A tryptophan sits on a strand of our target, a transcriptional regulator from Serratia, near a helix that mixes greasy side chains with charged ones. That is the surface we will explore with a 75-residue minibinder.

Here is the target: MKALIGVMPEELIRKRILAIAKGEYQPQEREPKVWFTSMIALAQVLSNENIALLRLIDTARPETISQLAELSGRQVSNLSTTLKTLSGHGLVALEKQGRSVKPRALFTDFEIIVDQKLNARFSAA

And the starting binder: MSEEEFFEELAKEKGIFLPEDMGLQKLQQLAEMMAKSSKAREFAQNYFKEEYNKGKSPEEIMENLLEKLEEFLNQ

Here is the predicted structure of the unmutated complex.
Amino acid sequence: MKALIGVMPEELIRKRILAIAKGEYQPQEREPKVWFTSMIALAQVLSNENIALLRLIDTARPETISQLAELSGRQVSNLSTTLKTLSGHGLVALEKQGRSVKPRALFTDFEIIVDQKLNARFSAA
Amino acid sequence: MSEEEFFEELAKEKGIFLPEDMGLQKLQQLAEMMAKSSKAREFAQNYFKEEYNKGKSPEEIMENLLEKLEEFLNQ
């Protein structure tokens, strides 16, 4: 499962979101669904370790964060923080199952798009 | 126009609010669902207005709106 990831300043991402909500802009099929505010922000989230974690979740399909901790060798508290960050960027779904949470990887492969035409469309003041 | 002025005009005119502390990914999901039809946008606007009149915060309303829109669209 491949994510199309876009990079634009936060202000432009918000302008695009608002235009979509108002019906003034319709995203094309090949436009990114996952957005980061900078290349530095992207690199901090999509580290080699976090990409390996996403692939581990996809292959091992743990039922709980505790099972994932055992599989990955990470502390549960560290893992919970990482999963919350990944979930906030739309890379992981955290599904509440009674008193536990089941993580699900949404993407394991990535295409990163920095599109000047898209930036220019929302840069006008 | 400041960001605050822009959001205030949107909330007044459309009943749509983009909270600062709500994640960008959730906001995009909501926007895409509202873009699917004018009925989806009307539902979202009416839900926001009704819950706001009940005294709920805009942040609380928008957090719940994603689920309510999914329910509406699956009817």

The tryptophan is target W35, and the target helix carries R14, R16, I17, L18, I20 and A21. Every structure and every verdict on binding comes from computation, not measurement. Mutations are always in the binder, and each variant is built on and compared with the best design so far, our template.

## Variant 1: E32L

We begin in the binder's second helix, where E32 forms a salt bridge with target K33. E32L is predicted to make binding about the same, so the template stays. The pose is different, and leucine only grazes target K33. The bridge seems dispensable, though the new pose clouds the comparison.

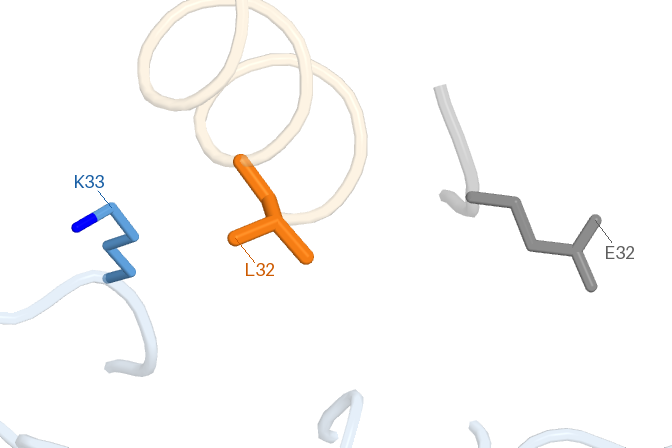
E32L near target K33, with the old binder overlaid on the new pose, the old side chain gray, the new one orange and target residues blue. Only one of the repeated predictions is pictured each time, with dashes for its possible hydrogen bonds; the description keeps to bonds found in a majority of the models.

## Variant 2: F6Q, P19V, Q25E

Binder F6 rests on target L18, P19 brushes target R14, and Q25 lies against target H89 and G90. Compared with the template, F6Q, P19V and Q25E together are predicted to reduce affinity. No reliable pose emerges. Losing a greasy ring could matter, but so could either companion mutation.

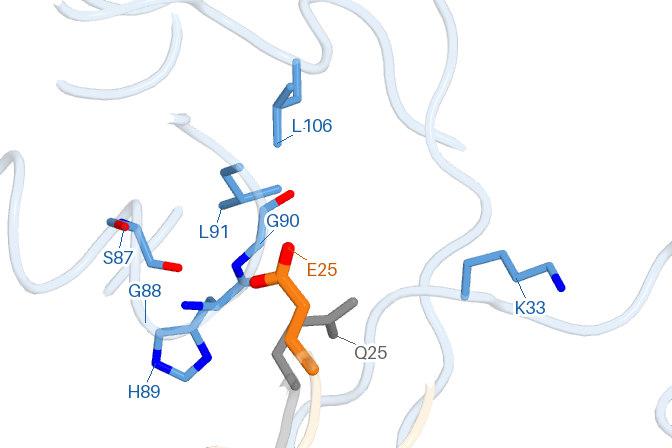
Q25E overlaid on the earlier pose, near target K33, H89 and G90.

## Variant 3: A31V

Binder A31 nestles among target I17, I20 and A21. With A31V, predicted affinity is compromised. The model cannot settle on a pose, so I infer that a branched side chain is awkward this close to the target helix.

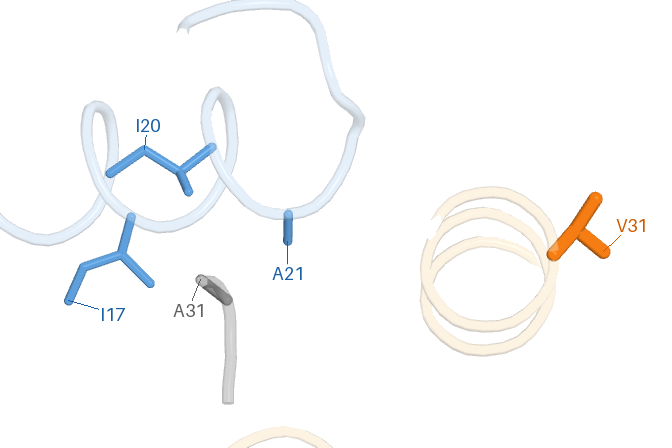
A31V overlaid on the earlier pose, beside target I17, I20 and A21.

## Variant 4: F6E, Q28K, E32K

Binder Q28 touches target I17 and hydrogen-bonds to target R16, W35 and the K33 backbone; F6 covers target L18, and E32 pairs with target K33. F6E, Q28K and E32K make predicted binding weaker. There is no dependable pose. The lysines may be unwelcome near the target's positive charges, though we also lose the ring.

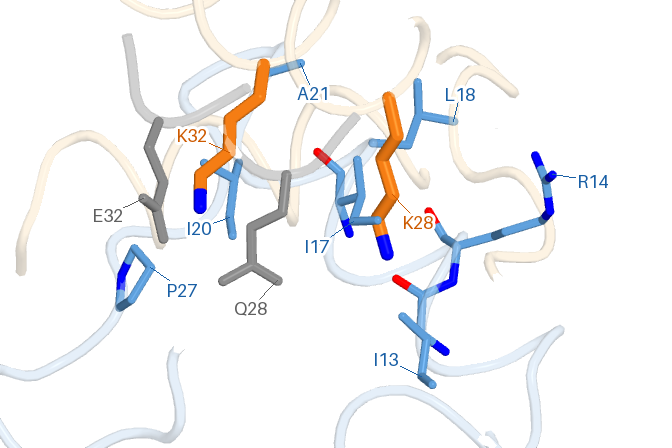
Q28K and E32K overlaid on the earlier pose, near target I13, I17 and I20.

## Variant 5: Q28V

Now take binder Q28 alone, with those hydrogen bonds and its contact with target I17. Q28V is predicted to enhance affinity over the template, and becomes our new template.

Valine sits against target I17 and W35. Binder E32 gains a salt bridge to target R16, while contacts with target I20 and A21 loosen. Burying a polar group costs it its water, so a compact hydrocarbon probably suits this spot better, even without the hydrogen bonds.

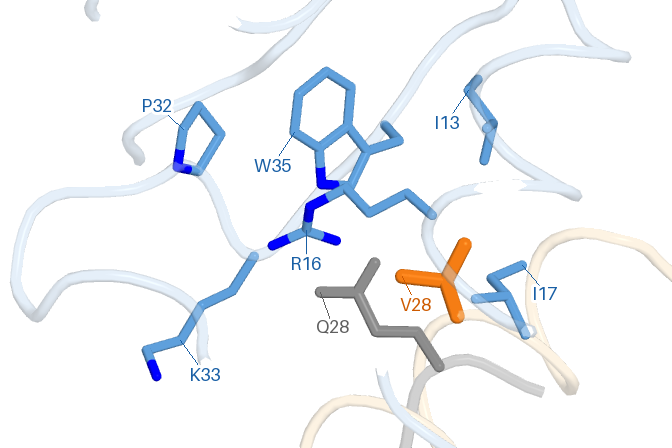
Q28V among target R16, I17, K33 and W35.

## Variant 6: F7L, E20D, V28Q

Binder F7 contacts target L18, E20 skims target R14, and V28 meets target I17 and W35. After F7L, E20D and V28Q, predicted affinity is badly compromised. No convincing pose is found. Restoring glutamine plausibly undoes the previous gain, but the other mutations may contribute.

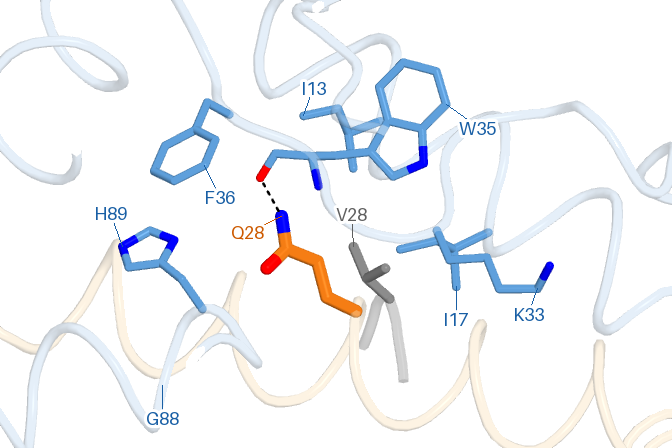
V28Q near target I17, K33 and W35.

## Variant 7: F7V, L24W, Q25L

Binder F7 touches target L18, and L24 touches target I13 and R14. Binder Q25 hydrogen-bonds to the target W35 backbone beside G88 and H89. F7V, L24W and Q25L are expected to make binding weaker.

The new tryptophan spreads from target E10 across to T37, but leucine loses the hydrogen bond, and binder positions 6 and 7 both leave target L18. Broader contact in one place apparently cannot cover losses elsewhere.

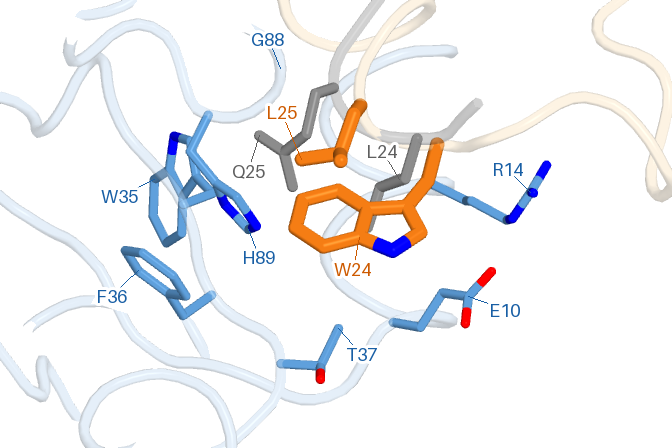
L24W and Q25L near target E10, R14, W35, T37 and H89.

## Variant 8: M33L, R41K, N74K

Binder R41, in the third helix, leans on target A21 and G23; M33 and N74 have no lasting target contact. Relative to the template, M33L, R41K and N74K are predicted to reduce affinity. K41 only brushes the surface, and binder M34 and Q45 lose hold of target A21. That edge may have loosened.

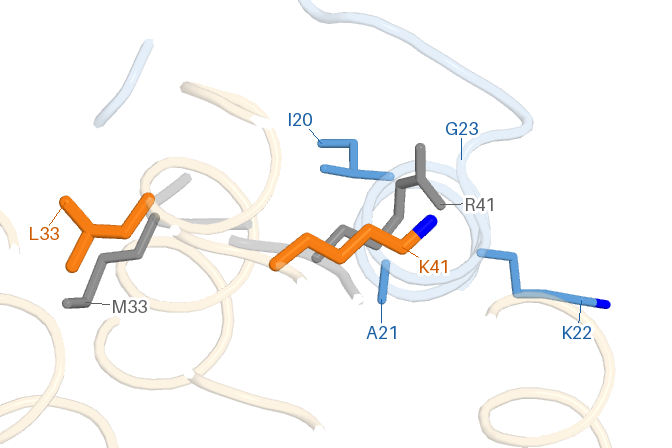
R41K and M33L, shown with target A21, K22 and G23.

## Variant 9: R41V

Here binder R41, against target A21 and G23, changes alone. For R41V, predicted affinity is compromised. Valine scarcely reaches the target, and binder V28 slips off target I17. Since lysine also made only faint contact, arginine's reach and broad tip probably help seat the binder.

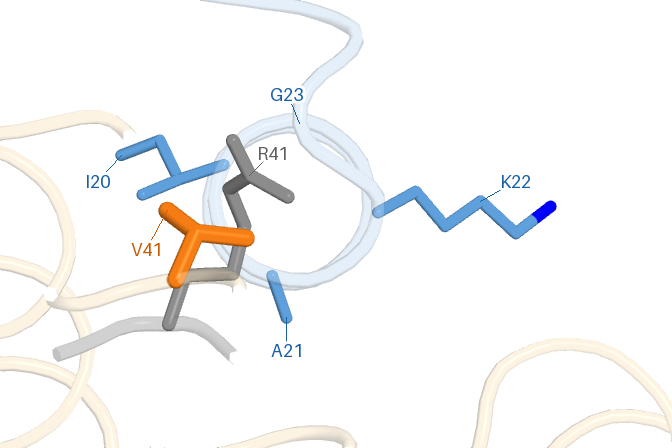
R41V near target I20, A21 and G23.

## Variant 10: K14L, L27Y, K49E

Binder K14 lies against target K22, L27 touches target I17, and K49 makes no regular contact. K14L, L27Y and K49E make predicted binding much stronger, and all are carried into the new template.

The pose shifts. L14 meets target A21, Y27 stays on target I17, and E49 remains off the interface. Binder M1 gains target L18, and F6 gains target R14 and I17. Removing a lysine beside a lysine may ease repulsion and let the first helix settle, but we cannot credit any one mutation.

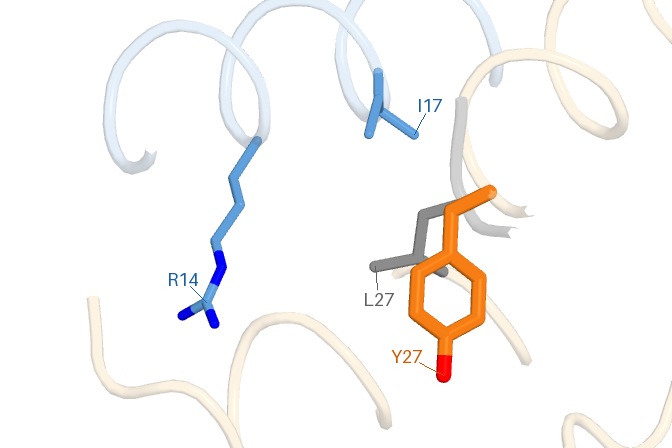
L27Y beside target R14 and I17.

## Variant 11: Q25M

Binder Q25 now hydrogen-bonds to the backbone of target K33 and W35, while touching V34 and H89. Against the template, Q25M is predicted to reduce affinity. Methionine keeps similar neighbours but loses those bonds, and binder K26 loses its bond to the target S87 backbone. An exposed strand edge likely wants a polar partner such as an amide.

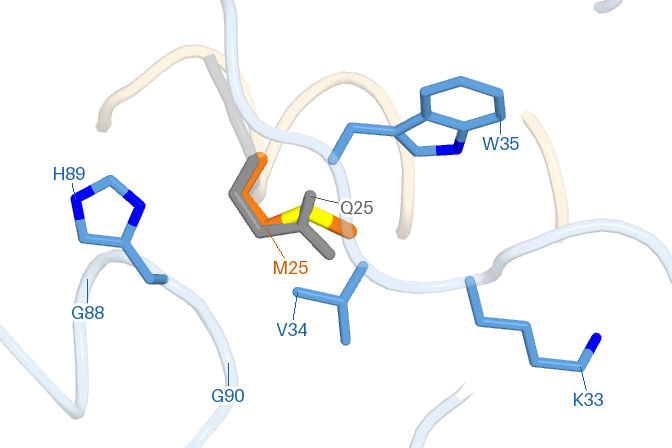
Q25M among target K33, V34, W35 and H89.

## Variant 12: E9D, K26S, A31Q

Binder E9 touches target L18 and salt-bridges to K22, K26 bonds to the target S87 backbone, and A31 grazes target I17 and I20. With E9D, K26S and A31Q, predicted affinity is severely compromised. The pose becomes uncertain. Shorter side chains may miss their partners, or glutamine may crowd the target helix.

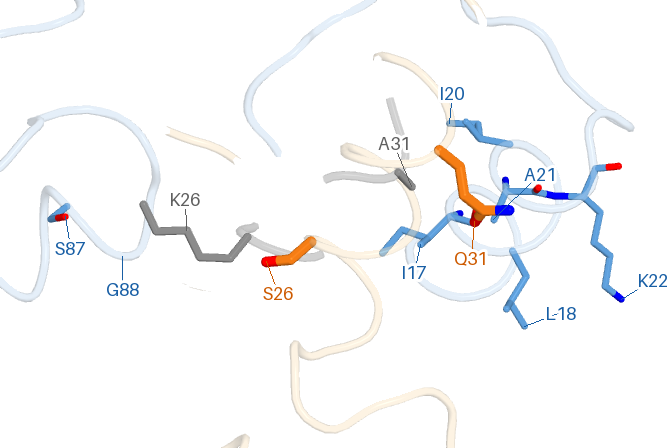
A31Q and K26S overlaid on the earlier pose, near target I17, I20 and S87.

## Variant 13: K26F, Y27M, E63A

Binder K26 holds the target S87 backbone, Y27 covers target I17, and E63 just reaches target K96. K26F, Y27M and E63A leave predicted binding about the same, so we keep the template. F26 and A63 are out of contact, and methionine brushes target I17. Neither that hydrogen bond nor the tyrosine ring appears essential.

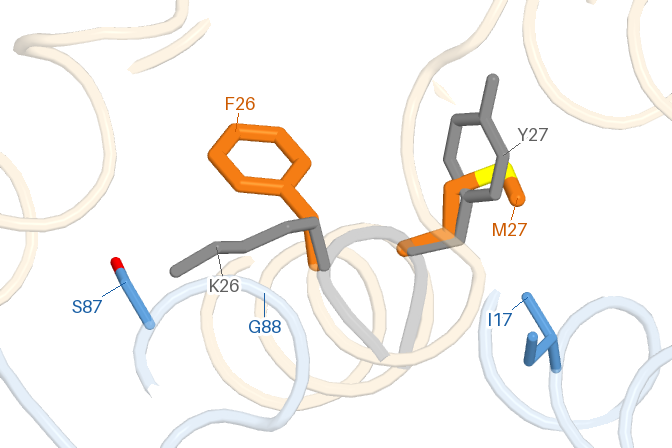
K26F and Y27M near target I17, S87 and G88.

## Variant 14: Q29M

Binder Q29 has only a glancing contact with target G90. Q29M is predicted to preserve the template's affinity, and is not adopted. Methionine is just as peripheral, which probably explains the tolerance. A new salt bridge from binder E70 to target R104 brings no evident gain.

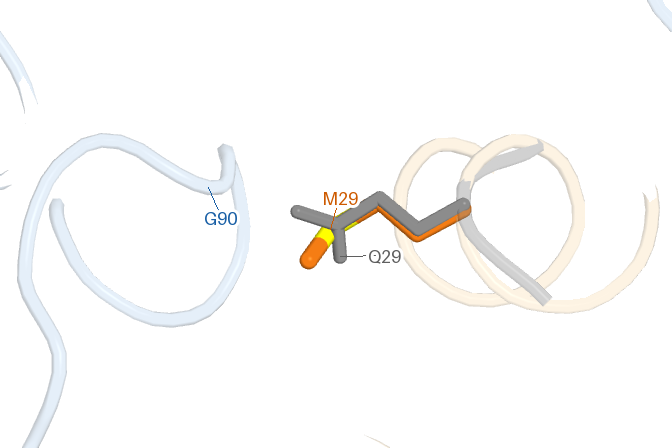
Q29M beside target G90.

## Variant 15: F6L, L24A, E67Y

Binder F6 spans target R14, I17 and L18, L24 meets target E10 and I13, and E67 stands clear. For F6L, L24A and E67Y, predicted affinity is sharply compromised. We get no trustworthy pose. Shrinking both hydrophobic side chains plausibly leaves too little to grip the target helix.

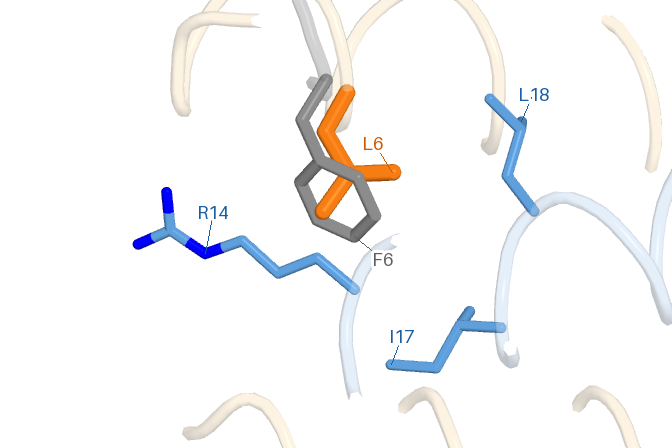
F6L near target R14, I17 and L18.

## Variant 16: E3M, Q25Y, Q29N

Binder E3 salt-bridges to target R14, Q25 bonds to the target strand, and Q29 skims target G90. E3M, Q25Y and Q29N make computed binding much weaker.

The pose shifts, M3 loses the target, and binder F6 leaves target R14 and I17. Tyrosine touches target K33, V34, H89 and G90 without the backbone bonds, while N29 grazes target K33. Losing polar anchors on both helices may be responsible.

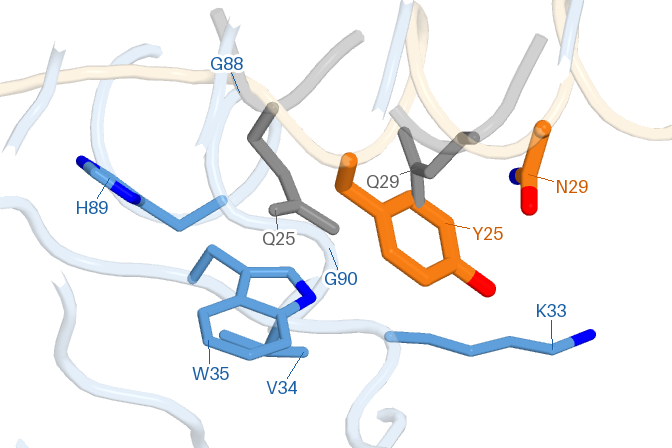
Q25Y and Q29N near target K33, V34, H89 and G90.

## Variant 17: L24W, A31V, E67K

Binder L24 contacts target E10 and I13, A31 lightly meets target I17 and I20, and E67 has no stable partner. Compared with the template, L24W, A31V and E67K are predicted to reduce affinity greatly.

Tryptophan reaches target W35, F36 and T37, valine presses on target I17 and I20, and K67 stays clear. Binder K26 loses target S87, and E32 loses target I20. The extra bulk may keep the second helix from seating well.

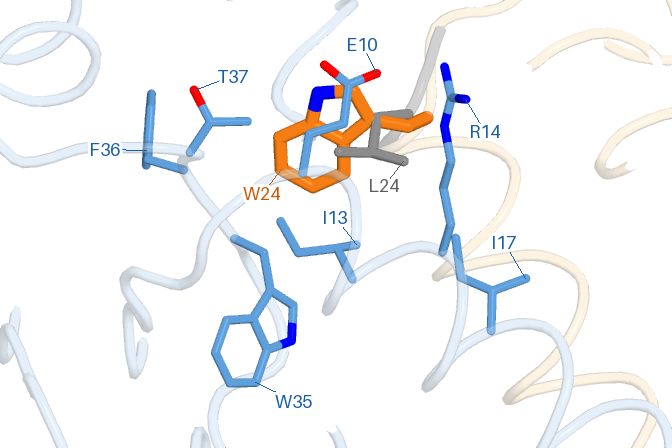
L24W among target I13, W35, F36 and T37.

## Variant 18: Y27E

Binder Y27 lies on target I17. With Y27E, predicted affinity is heavily compromised, and no credible pose survives. Leucine, tyrosine and methionine have all been accommodated here, so the likely trouble is a charge against a greasy isoleucine.

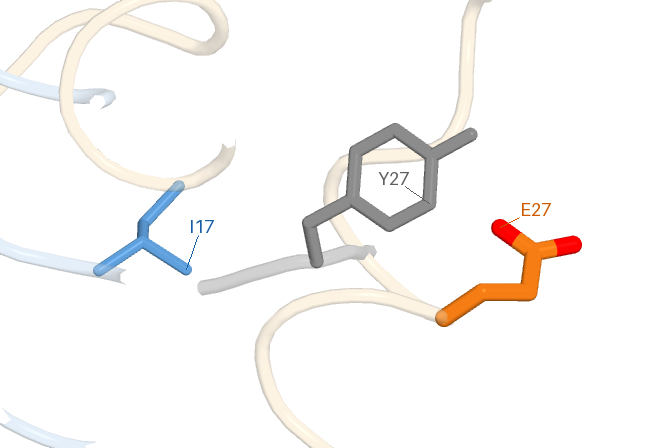
Y27E overlaid on the earlier pose, beside target I17.

## Variant 19: F6I

Binder F6 stretches across target R14, I17 and L18. F6I is predicted to make binding much weaker. Isoleucine keeps target R14 and L18 but misses I17; binder L24 leaves target E10, and binder E3 comes close to that like charge. Hydrophobicity alone seems insufficient without the ring's breadth.

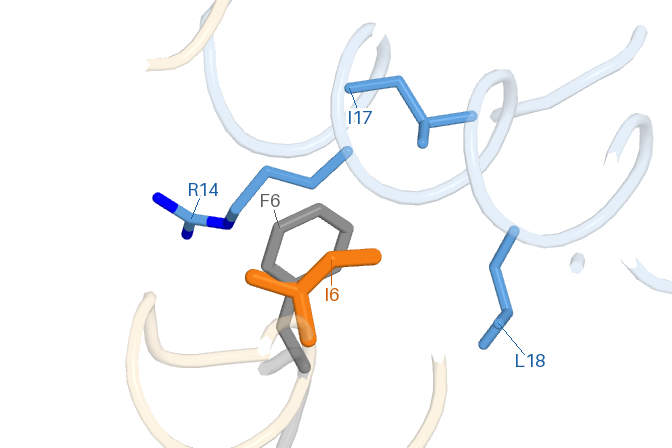
F6I beside target R14, I17 and L18.

## What this target wants

The best design is variant 10, carrying K14L, L27Y, Q28V and K49E. Its modelled interface is confident, and its predicted binding is far stronger than the start's.

Here is its sequence: MSEEEFFEELAKELGIFLPEDMGLQKYVQLAEMMAKSSKAREFAQNYFEEEYNKGKSPEEIMENLLEKLEEFLNQ

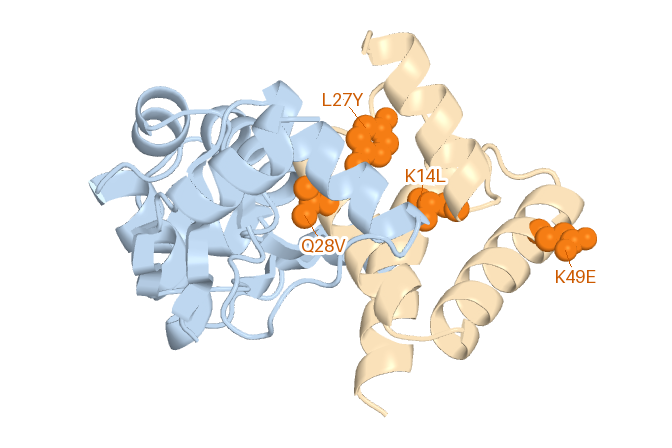
The final complex, with the target pale blue, the binder pale orange and side chains that differ from the start as orange spheres.

The predictions favor a hydrophobic core around target I17 and L18: phenylalanine at binder position 6, supported by L10, an uncharged, greasy side chain at 27, and compact valine at 28, which also reaches target W35. They favor keeping alanine at 31 and, less certainly because these never changed alone, leucines at 14 and 24.

Around that core, they favor binder Q25 for the target's strand backbone and R41 beside target A21. Binder E3, E9 and E32 pair with target R14, K22 and R16 in the model, though the value of those bridges is not isolated. Binder positions 26 and 29 look forgiving.

What the predictions discourage is shrinking the binder's ring at 6, putting a negative charge at 27, adding bulk at 31 and probably 24, and trading the amide at 25 for a greasy side chain.